Engineer: The target is a YopX protein domain-containing protein from unclassified Caudoviricetes.

Target sequence: MIFKDINNQEIKDGDIVKITDCKWNDYDVYEIKYRNDDFWVMAHGEIVDLLLNFSNKNRYDIEVLND

Starting antibody Fv, with heavy (HC) and light (LC) chains each numbered sequentially: VH: QVQLVQSGAEVKKPGSSVKVSCKASGGTLKYNNVSWVRQAPGQGLEWMGWIDTTNGKTNYAQKFQGRVIITADESSNTAYMELNSLKSEDTAVYYCAKDTITVGGRRYYSLGNIPAIWGQGTMVTVSS VL: DIVLTQTPLSLPVSLGDQASISCRSSQSVVNSKGISLFHWYLQKPGQSPKLLIYKASNRASGVPDRFSGSGSGTDFTLKISRVEAEDLGVYFCSQYDDSQTFTFGAGTKLELK

Predicted starting complex, target first:
């Protein structure tokens, strides 16, 4: 399963992403972890959720943060 | 680590405009929301608006809609707030503030869309 | 528009006292995760505001553990377990709402008796 950010950039293991709830314009920053055939979002060294749960593009914007 | 450094104090006449700058040092404004908040002498804090530096989207408090323009310039790492049609009641200290997102190394974290890091403030005095 | 009502507006204390500041929102605001987007700031004389507590109960970096935030829905409280001289100043509550705007309370001045 391939996920892409708002700039059509492929999301990969180790990426840092900003995920915005568009209704609120409230956001969090996560590290992406690929494990057991799934992508996960991590905060402070802990798995928080599946990346798939943010796949609704009408609700969430995902942006890969580039150095 | 990241500091927001604002432009110097200004004295303006009623009816004129002011444009206050807010430059980030020690980090980038990229990926951030930058808010502008003002404080009249002896008064509380009044939120004016924010800009999403990623896409240029703005949201303004109703009171300032039509008079305020908030912009950002990635190449200079600077946000701006312009307030038009100045009146004496616009005399205040104007602050910029941003969330905690930084880019580079392993210091990627966020508290959310929260005015967390504040500039030193810019006094704008409007007098005839 | 949301209105934040802080009480008291002035809170005289002696050093070492416990202090408690209340903020009531006219409207309960929680995000889709059930999190209150409610924050506390301290502004010392001549300084910029400083974030103390974010999302109701989380201390910002560098904030001593004598500061605690609590509350949900419309009622929020900031407590200082033992007031020190460096804690004097004006405390503001703040809320981010679903119209994507920030609101501040009028402030509570913490001052010596």
């Amino acid at each position: 399963m391939i996920f892409k950010d708002i700039n059509n950039q492929e999301i990969k293991d180790g990426d840092i992403v900003k995920i915005t709830d568009c209704k609120w314009n409230d956001y969090d920053v996560y590290e992406i972890k690929y494990r057991n055939d799934d992508f996960w979002v991590m905060a402070h060294g802990e798995i928080v959720d599946l990346l798939l749960n943010f796949s609704n593009k009408n609700r969430y914007d995902i942006e890969v943060l580039n150095d | 680590q990241v500091q927001l450094v604002q432009s110097g104090a200004e004295v303006k006449k009623p009816g004129s405009s002011v444009k206050v700058s807010c430059k980030a040092s020690g980090g980038t404004l990229k990926y951030n929301n930058v808010s502008w908040v003002r404080q009249a002498p002896g008064q509380g804090l009044e939120w004016m608006g924010w800009i999403d530096t990623t896409n240029g989207k703005t949201n303004y408090a109703q009171k300032f809609q039509g008079r305020v323009i908030i912009t950002a310039d990635e190449s200079s790492n600077t946000a701006y707030m312009e307030l038009n049609s100045l009146k004496s009641e616009d005399t205040a200290v104007y602050y910029c503030a941003k969330d905690t997102i930084t880019v580079g190394g392993r210091r990627y974290y966020s508290l959310g869309n929260i005015p967390a890091i504040w500039g030193q403030g810019t006094m704008v005095t409007v007098s005839s | 528009d949301i209105v934040l009502t802080q009480t008291p507006l002035s809170l005289p204390v002696s050093l070492g006292d416990q202090a408690s500041i209340s903020c009531r929102s006219s409207q309960s605001v929680v995000n889709s995760k059930g999190i209150s987007l409610f924050h506390w700031y301290l502004q010392k004389p001549g300084q910029s505001p400083k974030l103390l507590i974010y999302k109701a109960s989380n201390r910002a970096s560098g904030v001593p553990d004598r500061f605690s935030g609590s509350g949900s829905g419309t009622d929020f409280t900031l407590k200082i377990s033992r007031v020190e001289a460096e804690d004097l100043g004006v405390y503001f509550c703040s809320q981010y709402d679903d119209s994507q705007t920030f609101t501040f309370g009028a402030g509570t001045k913490l001052e010596l008796k």

Analyst: All structures and outcomes here are model predictions, and none has been tested experimentally.

Engineer: Would you expect HC Y31I+V103A+G104M+G112F to help this binder engage the target?

Analyst: No, it should hinder engagement severely. In the parent sequence, HC Tyr31 in CDR-H1 rests against target Glu63 and Leu65 and makes backbone-mediated hydrogen bonds with Lys18 and Asn66. In CDR-H3, Val103 and Gly104 meet target Asp67, while Gly112 grazes Asp26 and Tyr27. The variant has no reliable docking position, and no single change can be blamed.

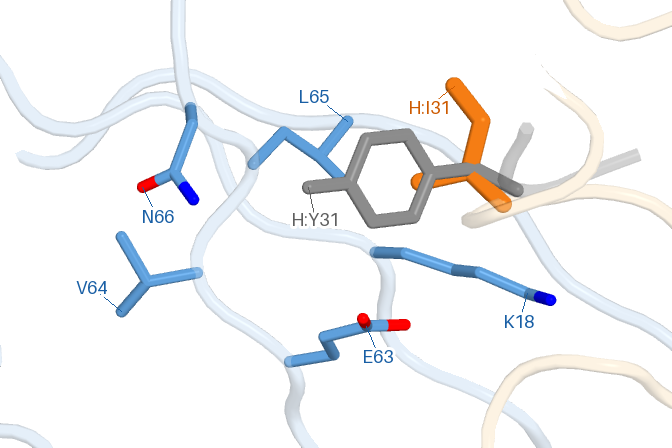
HC Y31I near target Lys18, Glu63, Leu65 and Asn66, with the old side chain gray, the new one orange and target residues blue. The close-ups each come from a single predicted structure, whose polar contacts are dashed; some don't hold up in repeat predictions, and the text doesn't count them.

Engineer: Briefly, what is the expected effect of HC T54S on binding?

Analyst: It is expected to enhance binding. HC Thr54 in CDR-H2 hydrogen-bonds to target Glu63; serine keeps that bond and adds one to Lys18. Losing the methyl group may let the hydroxyl settle between these charged residues. The parent sequence takes on this change.

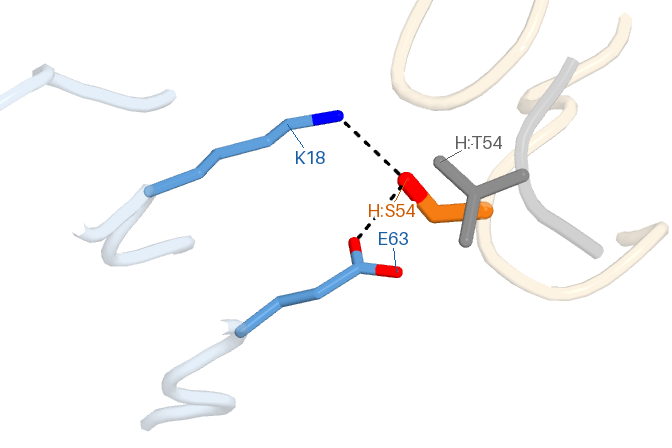
HC T54S with target Lys18 and Glu63.

Engineer: Describe the change in predicted affinity resulting from HC D99W.

Analyst: Predicted affinity falls sharply. HC Asp99 in CDR-H3 lies against target Tyr27 and hydrogen-bonds to it. With tryptophan, no dependable complex emerges, probably because a bulky ring cannot replace a compact hydrogen-bond acceptor here.

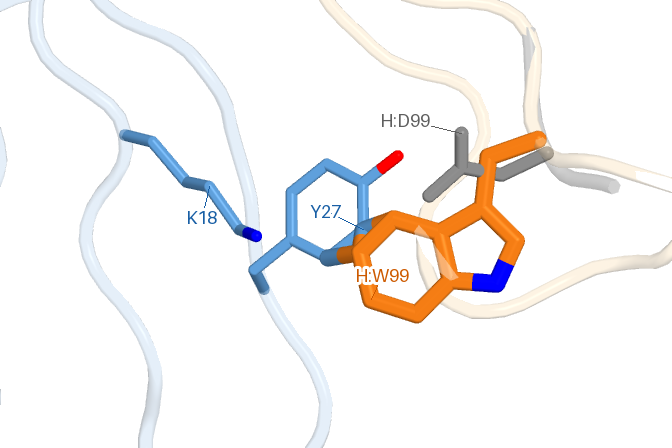
HC D99W with target Lys18 and Tyr27.

Engineer: Would you expect HC S110Y to help engagement?

Analyst: Yes, it should help. HC Ser110 in CDR-H3 touches only target Val29. Tyrosine spreads across the strand from Tyr27 to Val29, hydrogen-bonding to Asp28 and the Val29 backbone. That mixed surface seems to suit a ring with a polar tip. Nearby, HC Val103 shifts from target Asp67 to Leu65, and HC Gly104 loses its bond to Asp67. The change is carried forward.

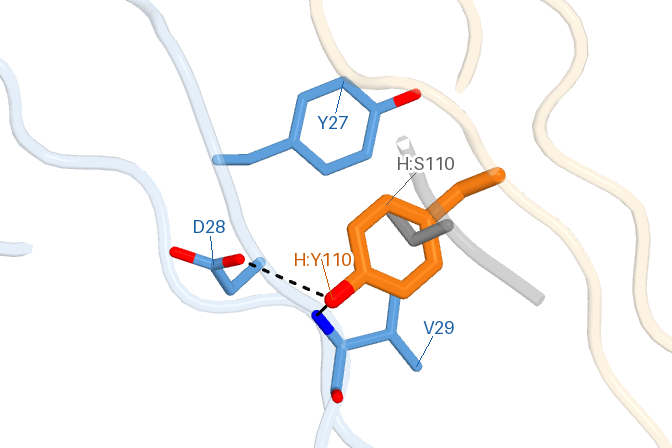
HC S110Y with target Tyr27, Asp28 and Val29.

Engineer: What should HC D52L+D99S+G112K with LC L37Q do to binding?

Analyst: It is expected to diminish binding greatly. In the parent sequence, HC Asp99 and the Gly112 backbone both hydrogen-bond to target Tyr27, HC Asp52 grazes Lys18 and Asn25, and LC Leu37 leans on Trp24. The variant cannot be placed with confidence. Disturbing Tyr27's partners is a plausible cause, but the changes are not separated.

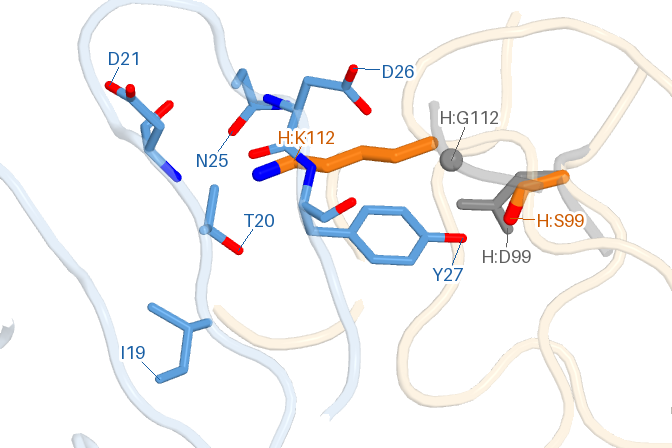
HC G112K and D99S laid onto the parent sequence's pose, with target residues including Asn25, Asp26 and Tyr27.

Engineer: How does predicted affinity respond to LC D98G?

Analyst: It falls steeply. LC Asp98 in CDR-L3 sits against target Trp24, whereas glycine only brushes Lys23 and Trp24. The heavy chain gains contacts with target Tyr27 but loses hydrogen bonds from Asn33 to target Asn25, Arg106 to Gly14, and Tyr110 to Asp28. The cost may lie in this wider rearrangement.

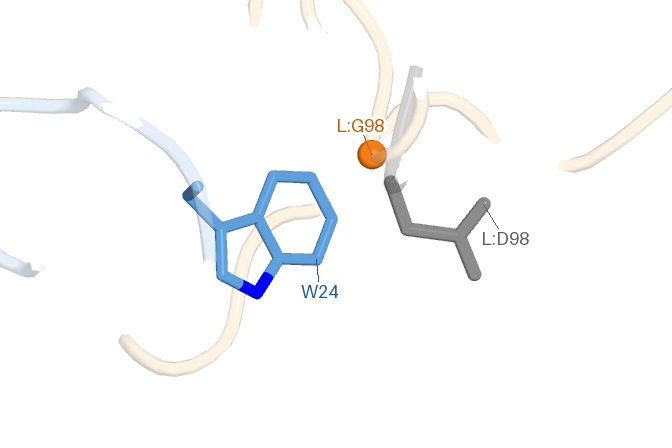
LC D98G with target Trp24.

Engineer: Would you expect HC N59Q to help?

Analyst: No, it should hinder engagement. Neither residue at this CDR-H2 position has a lasting contact with the target. HC Tyr110 loses its bond to the target Val29 backbone, so any effect is probably indirect.

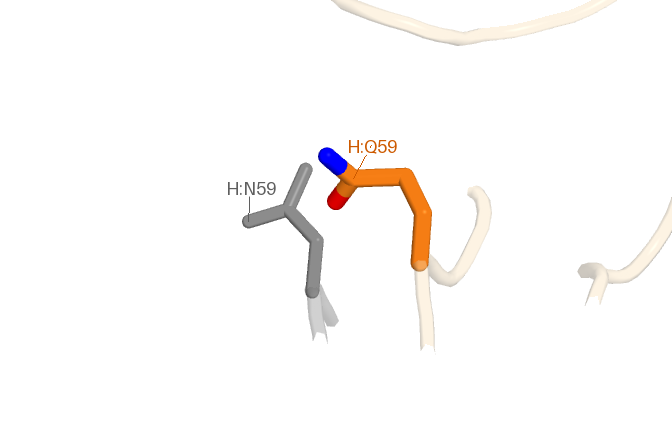
HC N59Q, with no target residue close enough to draw.

Engineer: What is the expected effect of HC T100V?

Analyst: It is expected to diminish binding. HC Thr100 in CDR-H3 makes no persistent contact, and valine merely skims target Tyr27. HC Tyr110 loses its packing against Tyr27 and its bond to Asp28, and HC Arg106 releases Gly14. Swapping a hydroxyl for a methyl may reposition the loop unfavorably in this parent sequence.

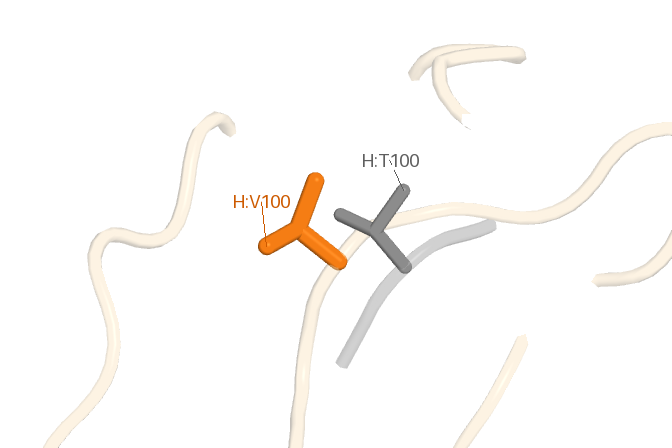
HC T100V, with no target residue near enough to show.

Engineer: Describe the change in predicted affinity from LC Y96S.

Analyst: Predicted affinity drops heavily. LC Tyr96 in CDR-L3 lies against target Trp24 and hydrogen-bonds to its backbone. With serine, the binding position becomes uncertain. Serine also has a hydroxyl, so the ring's reach and surface are likely what matter.

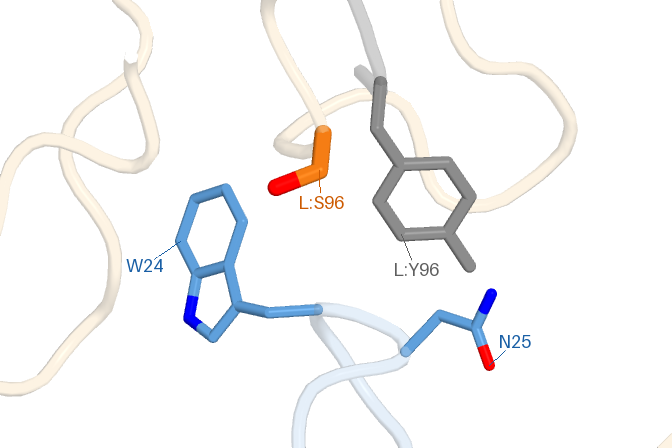
LC Y96S with target Trp24 and Asn25.

Engineer: Would you expect HC N32E+D52T+S54T+Y108F to help engagement?

Analyst: No, it should hinder it badly. HC Glu32 loses asparagine's faint contact with target Lys18, and Thr52 grazes only Asn25. HC Thr54 keeps the bond to Glu63 but not to Lys18. HC Phe108 covers target Ile16 and Val29 as tyrosine does and adds Tyr30, while HC Ile101 leaves Val29. Thinner contact around Lys18 may contribute, though these modest shifts do not fully explain so large a loss.

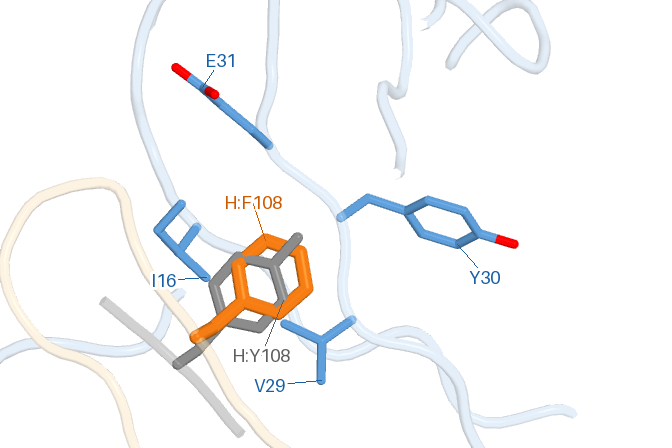
HC Y108F with target Ile16, Val29, Tyr30 and Glu31.

Engineer: In short, what should LC D98T do to binding?

Analyst: It is expected to diminish binding greatly. Threonine still packs against target Trp24, yet the same heavy-chain hydrogen bonds disappear as with glycine. Touching Trp24 is apparently not enough; in this parent sequence, aspartate may help set how the whole antibody sits.

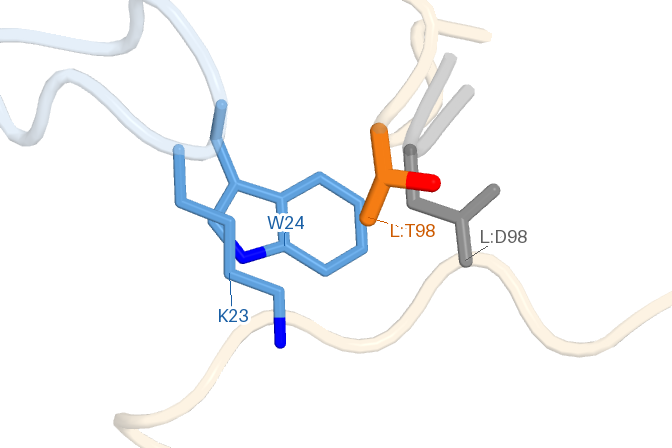
LC D98T with target Lys23 and Trp24.

Engineer: What happens to predicted affinity with HC D52S+G104I and LC S32D+D98G?

Analyst: Predicted affinity rises, and this variant becomes the parent sequence. LC Ser32 in CDR-L1 hydrogen-bonds to target Asp21. Aspartate instead forms salt bridges with Lys23 and Arg59 and both packs against and hydrogen-bonds to Trp24, which may outweigh repulsion from Asp21. HC Ser52 has no stable contact, while HC Ile104 and LC Gly98 only skim the target. Elsewhere, HC Lys57 pairs with target Asp61. Credit belongs to the set, which accommodates the D98G that is costly alone.

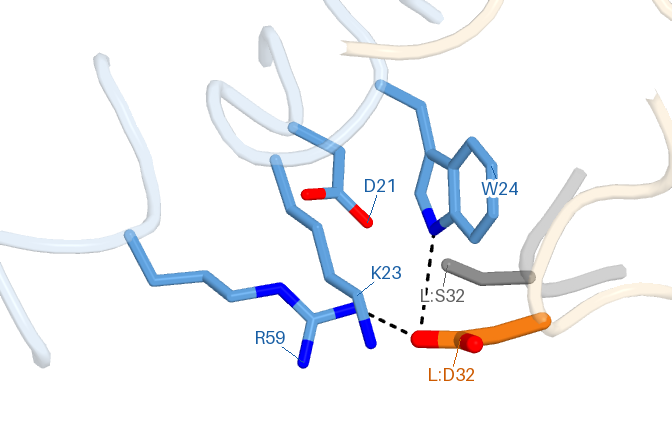
LC S32D with target Asp21, Lys23, Trp24 and Arg59.

Engineer: Would you expect LC D32V to help?

Analyst: No, it should hinder engagement. Valine gives up the salt bridges and the hydrogen bond, retaining only glancing contact with target Trp24 and Arg59. This isolates the position and suggests that the basic patch favors an acidic partner over a hydrophobic one.

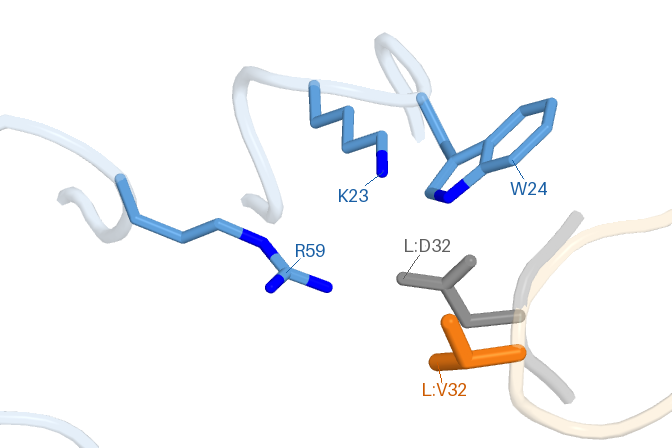
LC D32V with target Lys23, Trp24 and Arg59.

Engineer: What is the expected effect of HC G105K?

Analyst: It is expected to have essentially no effect. This CDR-H3 position hydrogen-bonds to target Asp67 through its backbone, which either residue can do, and lysine adds no salt bridge. Glycine stays.

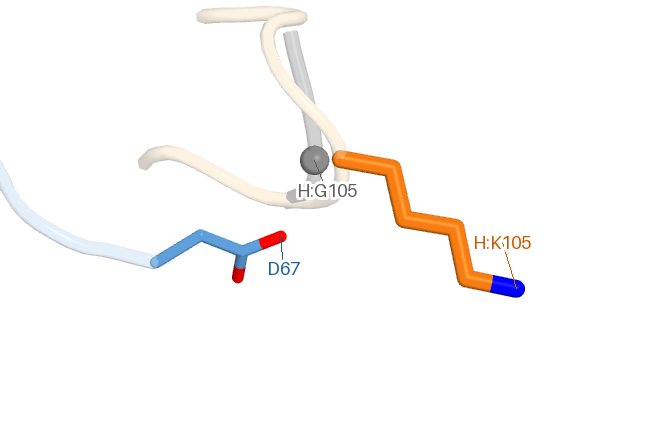
HC G105K with target Asp67.

Engineer: Describe the change in predicted affinity from HC I101W.

Analyst: Predicted affinity falls sharply. HC Ile101 in CDR-H3 nestles against target Lys18 and Tyr27. Tryptophan leaves no trustworthy bound arrangement, suggesting that the space fits a branched aliphatic side chain but not a broad, rigid ring system.

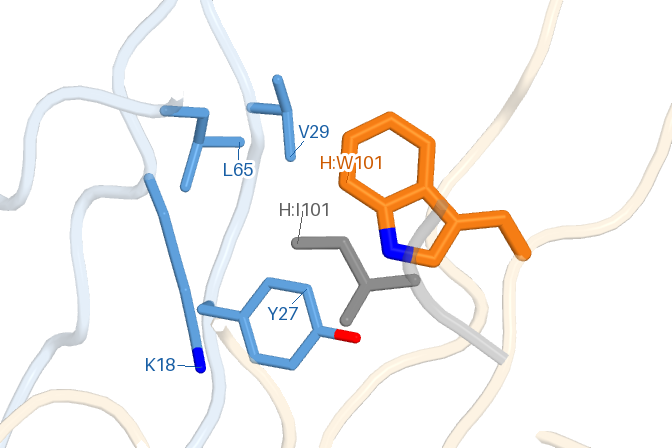
HC I101W laid onto the parent sequence's pose, with target Lys18, Tyr27, Val29 and Leu65.

Engineer: Would you expect HC T100V to help in the current parent sequence?

Analyst: Yes, here it should help. Threonine has no lasting contact, but valine's backbone hydrogen-bonds to target Tyr27. HC Ile101 gains packing against Val29 and Leu65, and HC Val103 against Ile16, although HC Tyr110 loses its bond to the Val29 backbone. Valine probably acts through loop shape, which could explain why its effect reverses with the surrounding sequence. The change is kept.

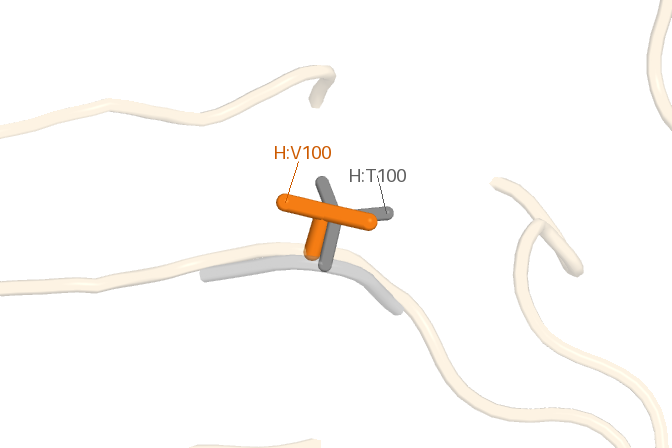
HC T100V, with no target residue within drawing distance.

Engineer: And what should HC N59Q do to binding in this parent sequence?

Analyst: It is expected to have no appreciable effect. Asparagine makes no regular contact, and glutamine just grazes target Asn25. The earlier penalty is absent, but with no gain, asparagine stays.

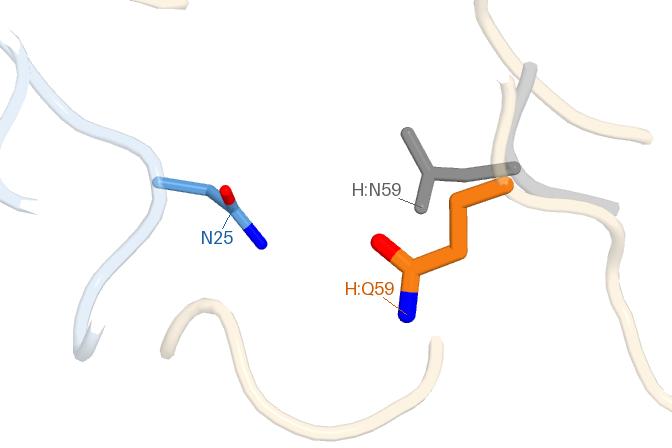
HC N59Q with target Asn25.

Engineer: Which design is best overall?

Analyst: The one carrying HC D52S+T54S+T100V+G104I+S110Y and LC S32D+D98G. It is predicted to bind far better than the starting antibody, with a confidently modelled interface.

Its sequence: VH: QVQLVQSGAEVKKPGSSVKVSCKASGGTLKYNNVSWVRQAPGQGLEWMGWISTSNGKTNYAQKFQGRVIITADESSNTAYMELNSLKSEDTAVYYCAKDVITVIGRRYYYLGNIPAIWGQGTMVTVSS VL: DIVLTQTPLSLPVSLGDQASISCRSSQSVVNDKGISLFHWYLQKPGQSPKLLIYKASNRASGVPDRFSGSGSGTDFTLKISRVEAEDLGVYFCSQYDGSQTFTFGAGTKLELK

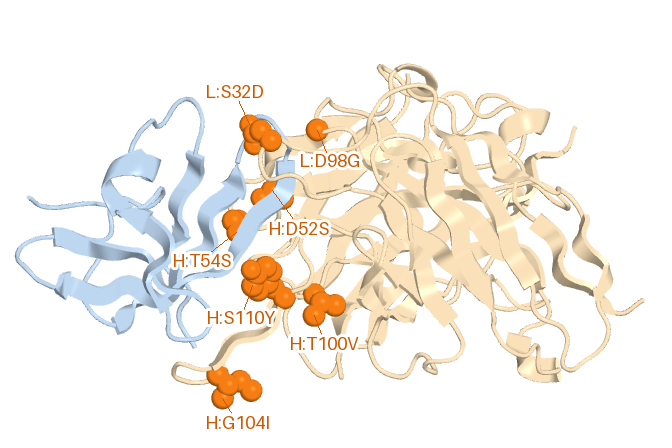
The whole final complex, with the target pale blue, the binder pale orange and side chains that differ from the start as orange spheres.

Engineer: What does this target want from a binder?

Analyst: The predictions favor a close fit around target Tyr27 and its neighbors. That means a compact acceptor, aspartate, at HC 99, a branched hydrophobic isoleucine at HC 101, and tyrosine at HC 110 spanning Tyr27 to Val29. Valine at HC 100 helps only in the later background. Near target Lys18 and Glu63, they favor a small hydroxyl at HC 54, with HC Tyr31 retained alongside.

Around the target's Trp24 loop, they favor tyrosine at LC 96 and an acid at LC 32 facing Lys23 and Arg59. HC Arg106 and LC Lys33 and Lys55 complement target Glu31, Asp28 and Asp26, respectively, though no variant probes them.

The predictions argue against tryptophan at HC 99 or 101, shrinking LC Tyr96 to serine, a hydrophobic residue at LC 32, and replacing LC Asp98 on its own. Glutamine at HC 59 and lysine at HC 105 offer no predicted gain.